An arginine on a loop of the target, a putative phage head-tail adaptor from Sphingobium, offers its backbone as a docking edge to the nanobody studied here. The structures and every effect on binding come from prediction, so treat them as reasonable guesses rather than measurements.

Target: MAFQPLRAGDLRTRIRIEVEGRVSNGQGGWTTAWSPVAVIWAKKVPLRGDEITRDSIQRAVSVTRFVIRHRSDVTAKHRIVEVKQVGEAYEVIGGPWNIRRIDDPYGRRDRLELDCEWQAGLG

Starting nanobody: QVQLQESGGGLVQAGGSLRLSCAGSGRTSSILLMAWFRQAPGKEREFVSSIYWDGGDKVYRDSVKGRFTIARDNAANAVYLQMNSLKPEDTAVYYCAAVDSKSFQFYWGQGTQVTVSS

Numbering runs sequentially along each chain, not by an antibody scheme. The arginine is the target's R48, and its backbone hydrogen-bonds to those of the binder's F104 and F106 in CDR3. The binder's CDR1 and CDR2 lie near the target's R101 and R100. Every swap is in the binder, and each candidate is made from and compared with the incumbent, the best design so far.

The first candidate swaps I to V at position 31, L to Q at 33 and S to K at 103, and ranks far lower. No reliable pose emerges. Of the old residues, only L33 in CDR1 makes firm contact, with the target's V61. Polar glutamine may suit that hydrophobic neighbor poorly, though the swaps cannot be separated.

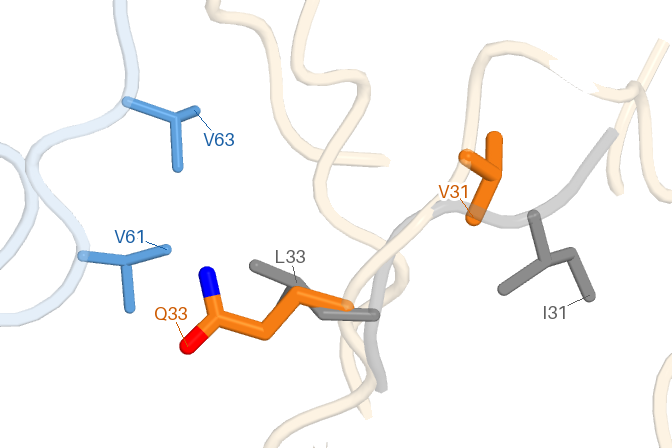
L to Q at 33 and I to V at 31, overlaid on the earlier pose near target V61 and V63, with old side chains gray, new ones orange and target residues blue. In every panel, a dashed line is a polar contact in that particular model; some don't hold up in repeat predictions, and the text doesn't count them.

Swapping Y to D at position 52, V to I at 59 and S to I at 101 is predicted to be very harmful. The binder cannot be placed with confidence. Its Y52 in CDR2 rests against the target's R100 and E117, and its S101 in CDR3 hydrogen-bonds to the target's R101. Losing either the ring or the serine hydroxyl could matter.

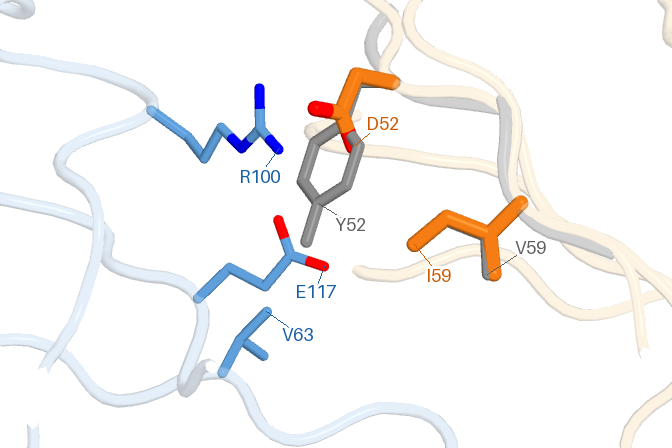
Y to D at 52 and V to I at 59, overlaid on the earlier pose near target V63, R100 and E117.

With I to D at position 31 and F to H at 106, the candidate is expected to be a much weaker binder. Its pose is uncertain. The binder's F106 covers the target's L47, I57 and V61, a greasy patch that histidine may fit less well, but the new charge in CDR1 could also be responsible.

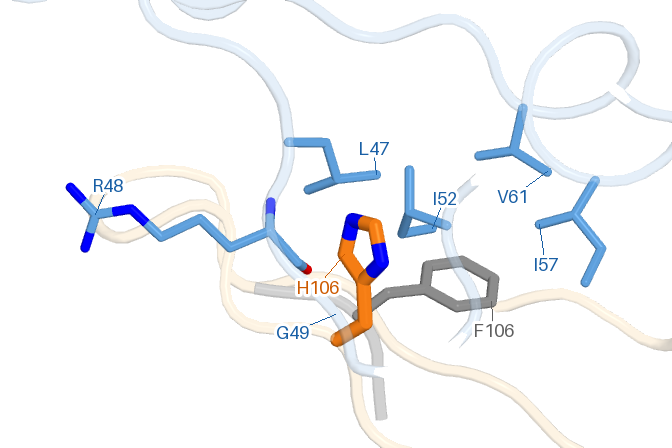
F to H at 106, overlaid on the earlier pose near target L47, R48, I57 and V61.

A lone swap, F to I at position 104, is expected to reduce affinity sharply. The phenylalanine sits among the target's V45, P46, L47, V63, T64, R65 and D115, while isoleucine yields no dependable pose. Hydrophobicity alone seems insufficient; this pocket probably needs a broad, flat ring.

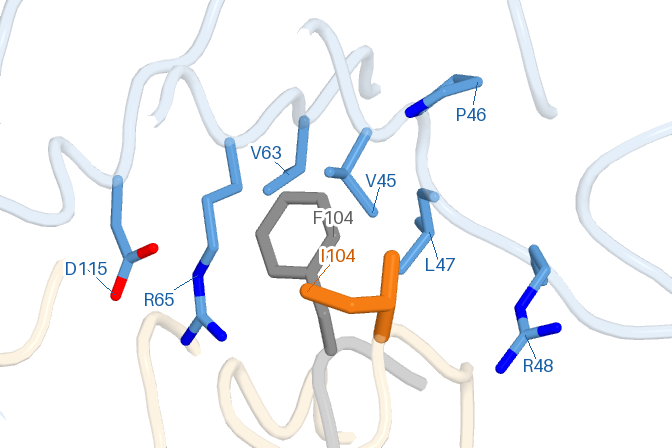
F to I at 104, with target V45, L47, V63 and R65.

Y to Q at position 52 together with F to V at 104 ranks far lower. Both contact sites lose an aromatic ring, and no convincing complex forms. Valine is smaller still than isoleucine and could explain the result by itself.

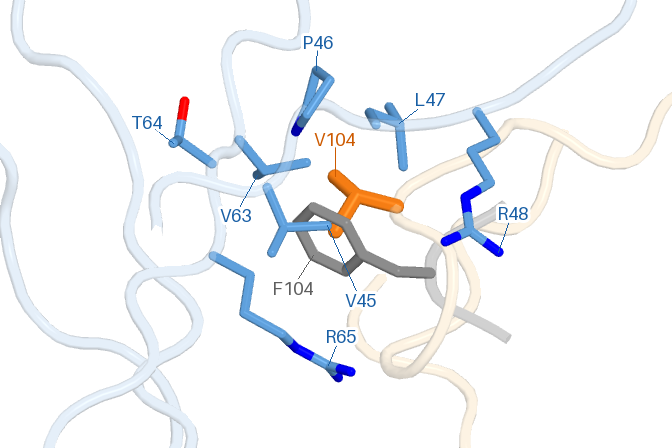
F to V at 104, overlaid on the earlier pose near target V45, L47, V63 and R65.

F to W at position 104 is predicted to be helpful, and this candidate becomes the incumbent. Tryptophan keeps most of the pocket contacts and the backbone pairing with the target's R48, and adds hydrogen bonding to the backbone at the target's V45 and P46. The indole likely both fills the space and supplies a donor that phenylalanine lacks. The binder's S30 also gains a backbone hydrogen bond to the target's R101.

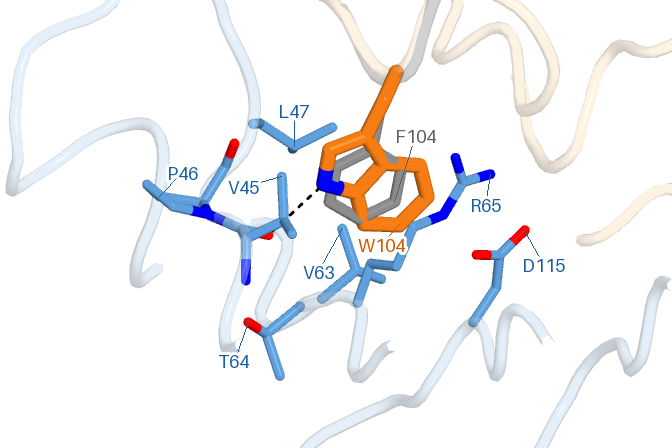
F to W at 104, with target V45, P46, V63 and R65.

W to E at position 104 is expected to give a far weaker binder. No trustworthy pose remains. Although the target's R65 offers a positive charge, glutamate gives up the ring and would approach the target's acidic D115, presumably a poor trade.

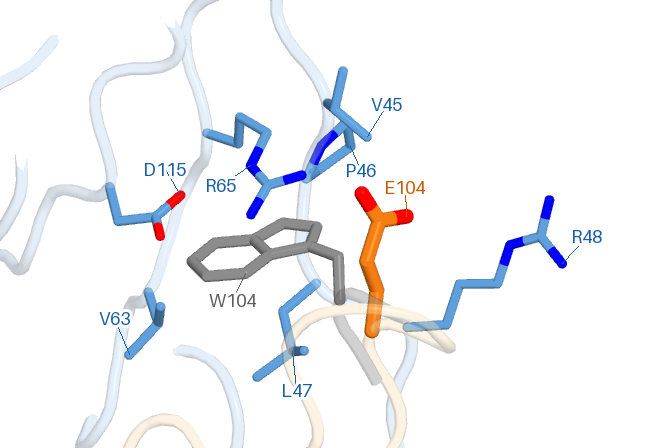
W to E at 104, with target V45, L47, R65 and D115.

The next candidate pairs Y to E at position 52 with V to M at 99, and is predicted to lose much of its affinity. Its placement is unresolved. Glutamate could be repelled by the target's E117, or methionine could crowd the target's L47, where the binder's V99 rests in CDR3.

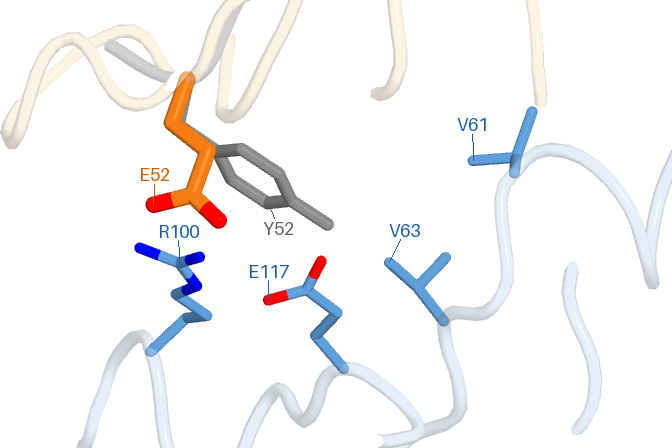
Y to E at 52, overlaid on the earlier pose near target V63, R100 and E117.

L to K at position 32 ranks far lower. The leucine, in CDR1, only brushes the target's V63, R100, R101 and D115, yet the lysine version docks differently, grazing the target's D73. A positive charge beside two arginines may be enough to dislodge the binder.

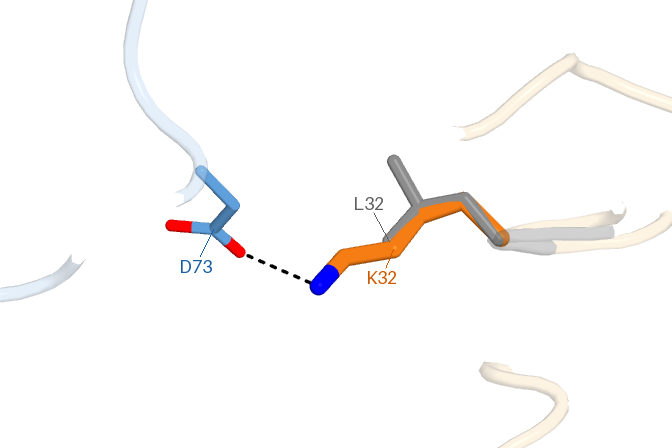
L to K at 32, with the old binder overlaid on the new pose near target D73.

Y to R at position 52, D to P at 57 and S to M at 101 are together predicted to be harmful. The new arginine forms a salt bridge with the target's E117 but sits near the like charge of the target's R100. Proline removes the binder's salt bridge to R100, and methionine loses the hydrogen bond to the target's R101. These costs, with fewer hydrogen bonds elsewhere, appear to outweigh the gain.

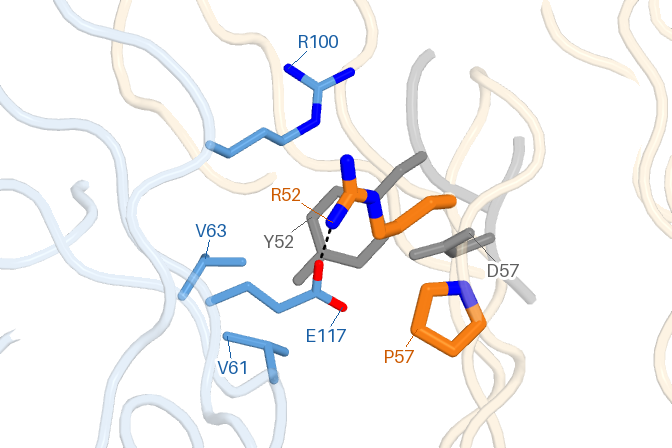
Y to R at 52 and D to P at 57, with target V61, V63, R100 and E117.

D to E at position 57 with F to R at 106 ranks higher and becomes the incumbent. Arginine gives up the target's I57 and V61, keeps L47 and the R48 backbone pairing, and forms a salt bridge with the target's D50. Its long chain apparently serves both a hydrophobic neighbor and an acidic one. The binder's E57 still touches the target's R100, without the salt bridge. The pose shifts, and the binder's Y52 now hydrogen-bonds to the target's E117.

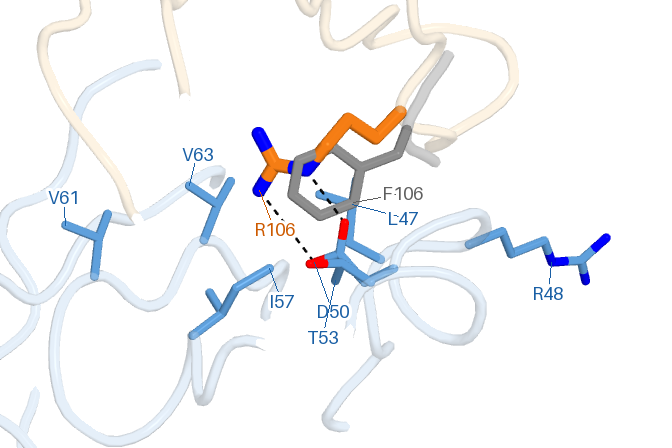
F to R at 106, with target L47, D50, I57 and V61.

Swapping S to D at position 29, G to K at 55 and S to Y at 101 is expected to enhance affinity, and all three carry forward. Positions 29 and 55 make no lasting target contact before or after. Tyrosine keeps the backbone hydrogen bond to the target's R65 and adds packing against the target's R101. A ring against arginine is a plausible source of the gain, though this swap is not tested alone.

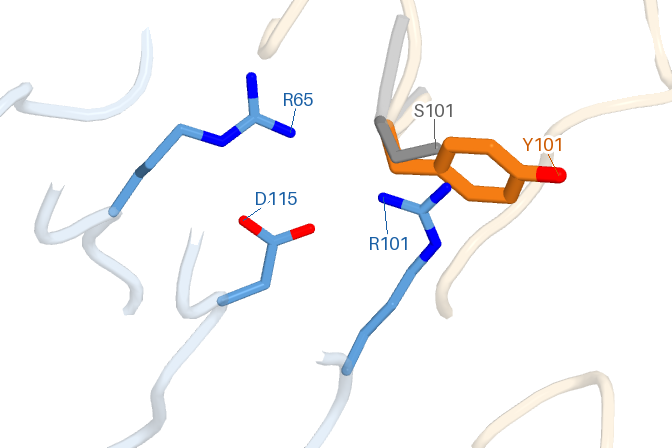
S to Y at 101, with target R65, R101 and D115.

Y to W at position 52, Y to S at 101 and R to F at 106 produce a candidate that ranks far lower. The binder loses its hydrogen bond to the target's E117 and its salt bridge to D50, and trades packing on the target's R101 for a hydrogen bond. The pose shifts, leaving the binder's E57 near the like-charged target E117. Several losses probably add up.

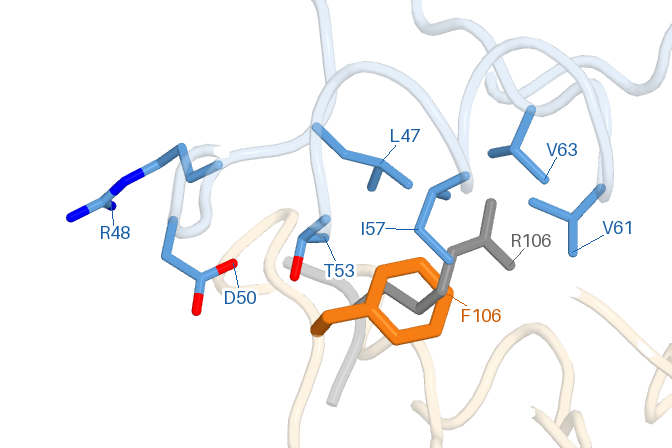
R to F at 106, with target L47, D50, I57 and V61.

W to Y at position 104 is expected to make a weaker binder. Tyrosine stays in the pocket but hydrogen-bonds to the target's backbone at T64 and R65 instead of V45, and loses its packing against V63 and D115. The smaller ring seems to fill the site less completely.

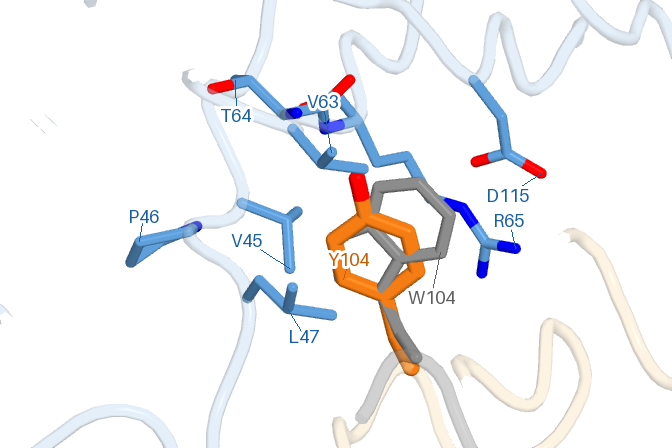
W to Y at 104, with target V45, V63, T64 and R65.

R to F at position 106, this time alone, is predicted to be harmful. Phenylalanine regains the target's I57 but forfeits the salt bridge to D50, and the binder's V59 and D62 lose contact with the target's Q119 and G123. This isolates a preference for arginine, probably owed partly to the charge pair.

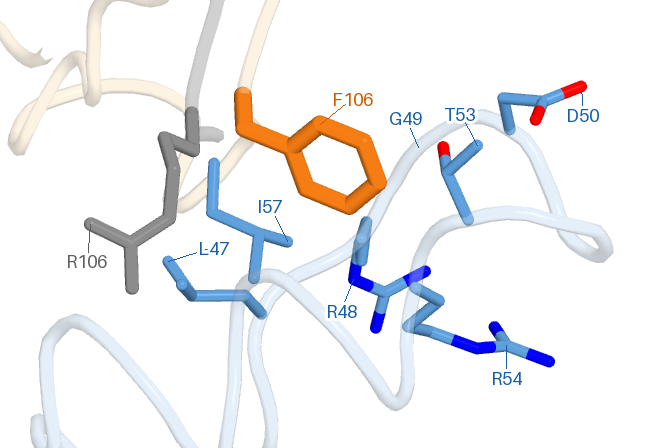
R to F at 106, with target L47, R48, D50 and I57.

Combining Y to W at position 52, Y to S at 101 and W to Y at 104 ranks lower. The binder's W52 touches more of the target and keeps the hydrogen bond to E117, but serine loses the packing on the target's R101, and tyrosine again misses V63 and D115. Since the swap at 104 ranks lower by itself, the other two are hard to judge.

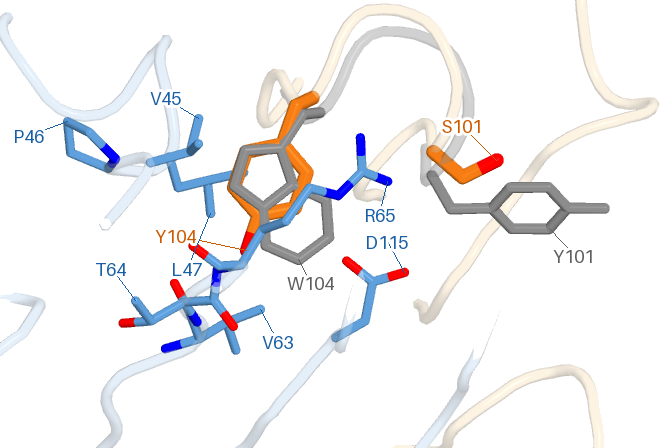
W to Y at 104 and Y to S at 101, with target V45, V63, R65 and D115.

The best design is therefore the twelfth candidate, carrying D29, K55, E57, Y101, W104 and R106. It ranks far higher than the start, and its interface is predicted with confidence.

Final nanobody: QVQLQESGGGLVQAGGSLRLSCAGSGRTDSILLMAWFRQAPGKEREFVSSIYWDKGEKVYRDSVKGRFTIARDNAANAVYLQMNSLKPEDTAVYYCAAVDYKSWQRYWGQGTQVTVSS

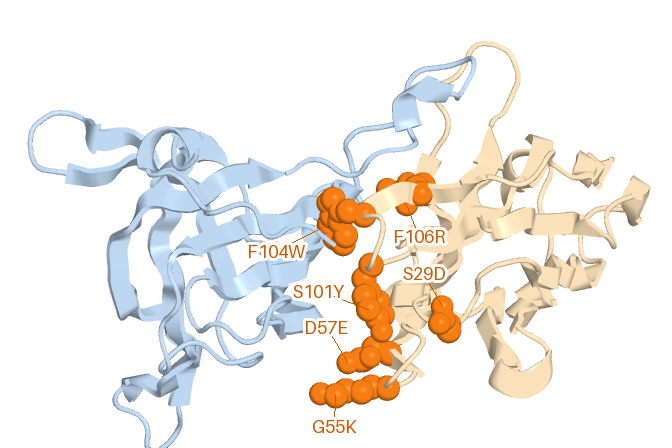
The whole final complex, with the target pale blue, the binder pale orange and the side chains changed from the start as orange spheres.

For this target, the predictions favor a CDR3 that pairs with the backbone of R48 through binder positions 104 and 106. Position 104 needs a large aromatic, best of all tryptophan, for the pocket around the target's V45, L47, V63 and R65. Position 106 prefers arginine, lying along the target's L47 and reaching D50. With less certainty, because they change only alongside other swaps, the predictions favor tyrosine at binder position 101, against the target's R101, and at 52, against the target's R100 and E117. They argue against aliphatic or acidic side chains at 104, lysine at 32 and, tentatively, a charged residue at 52.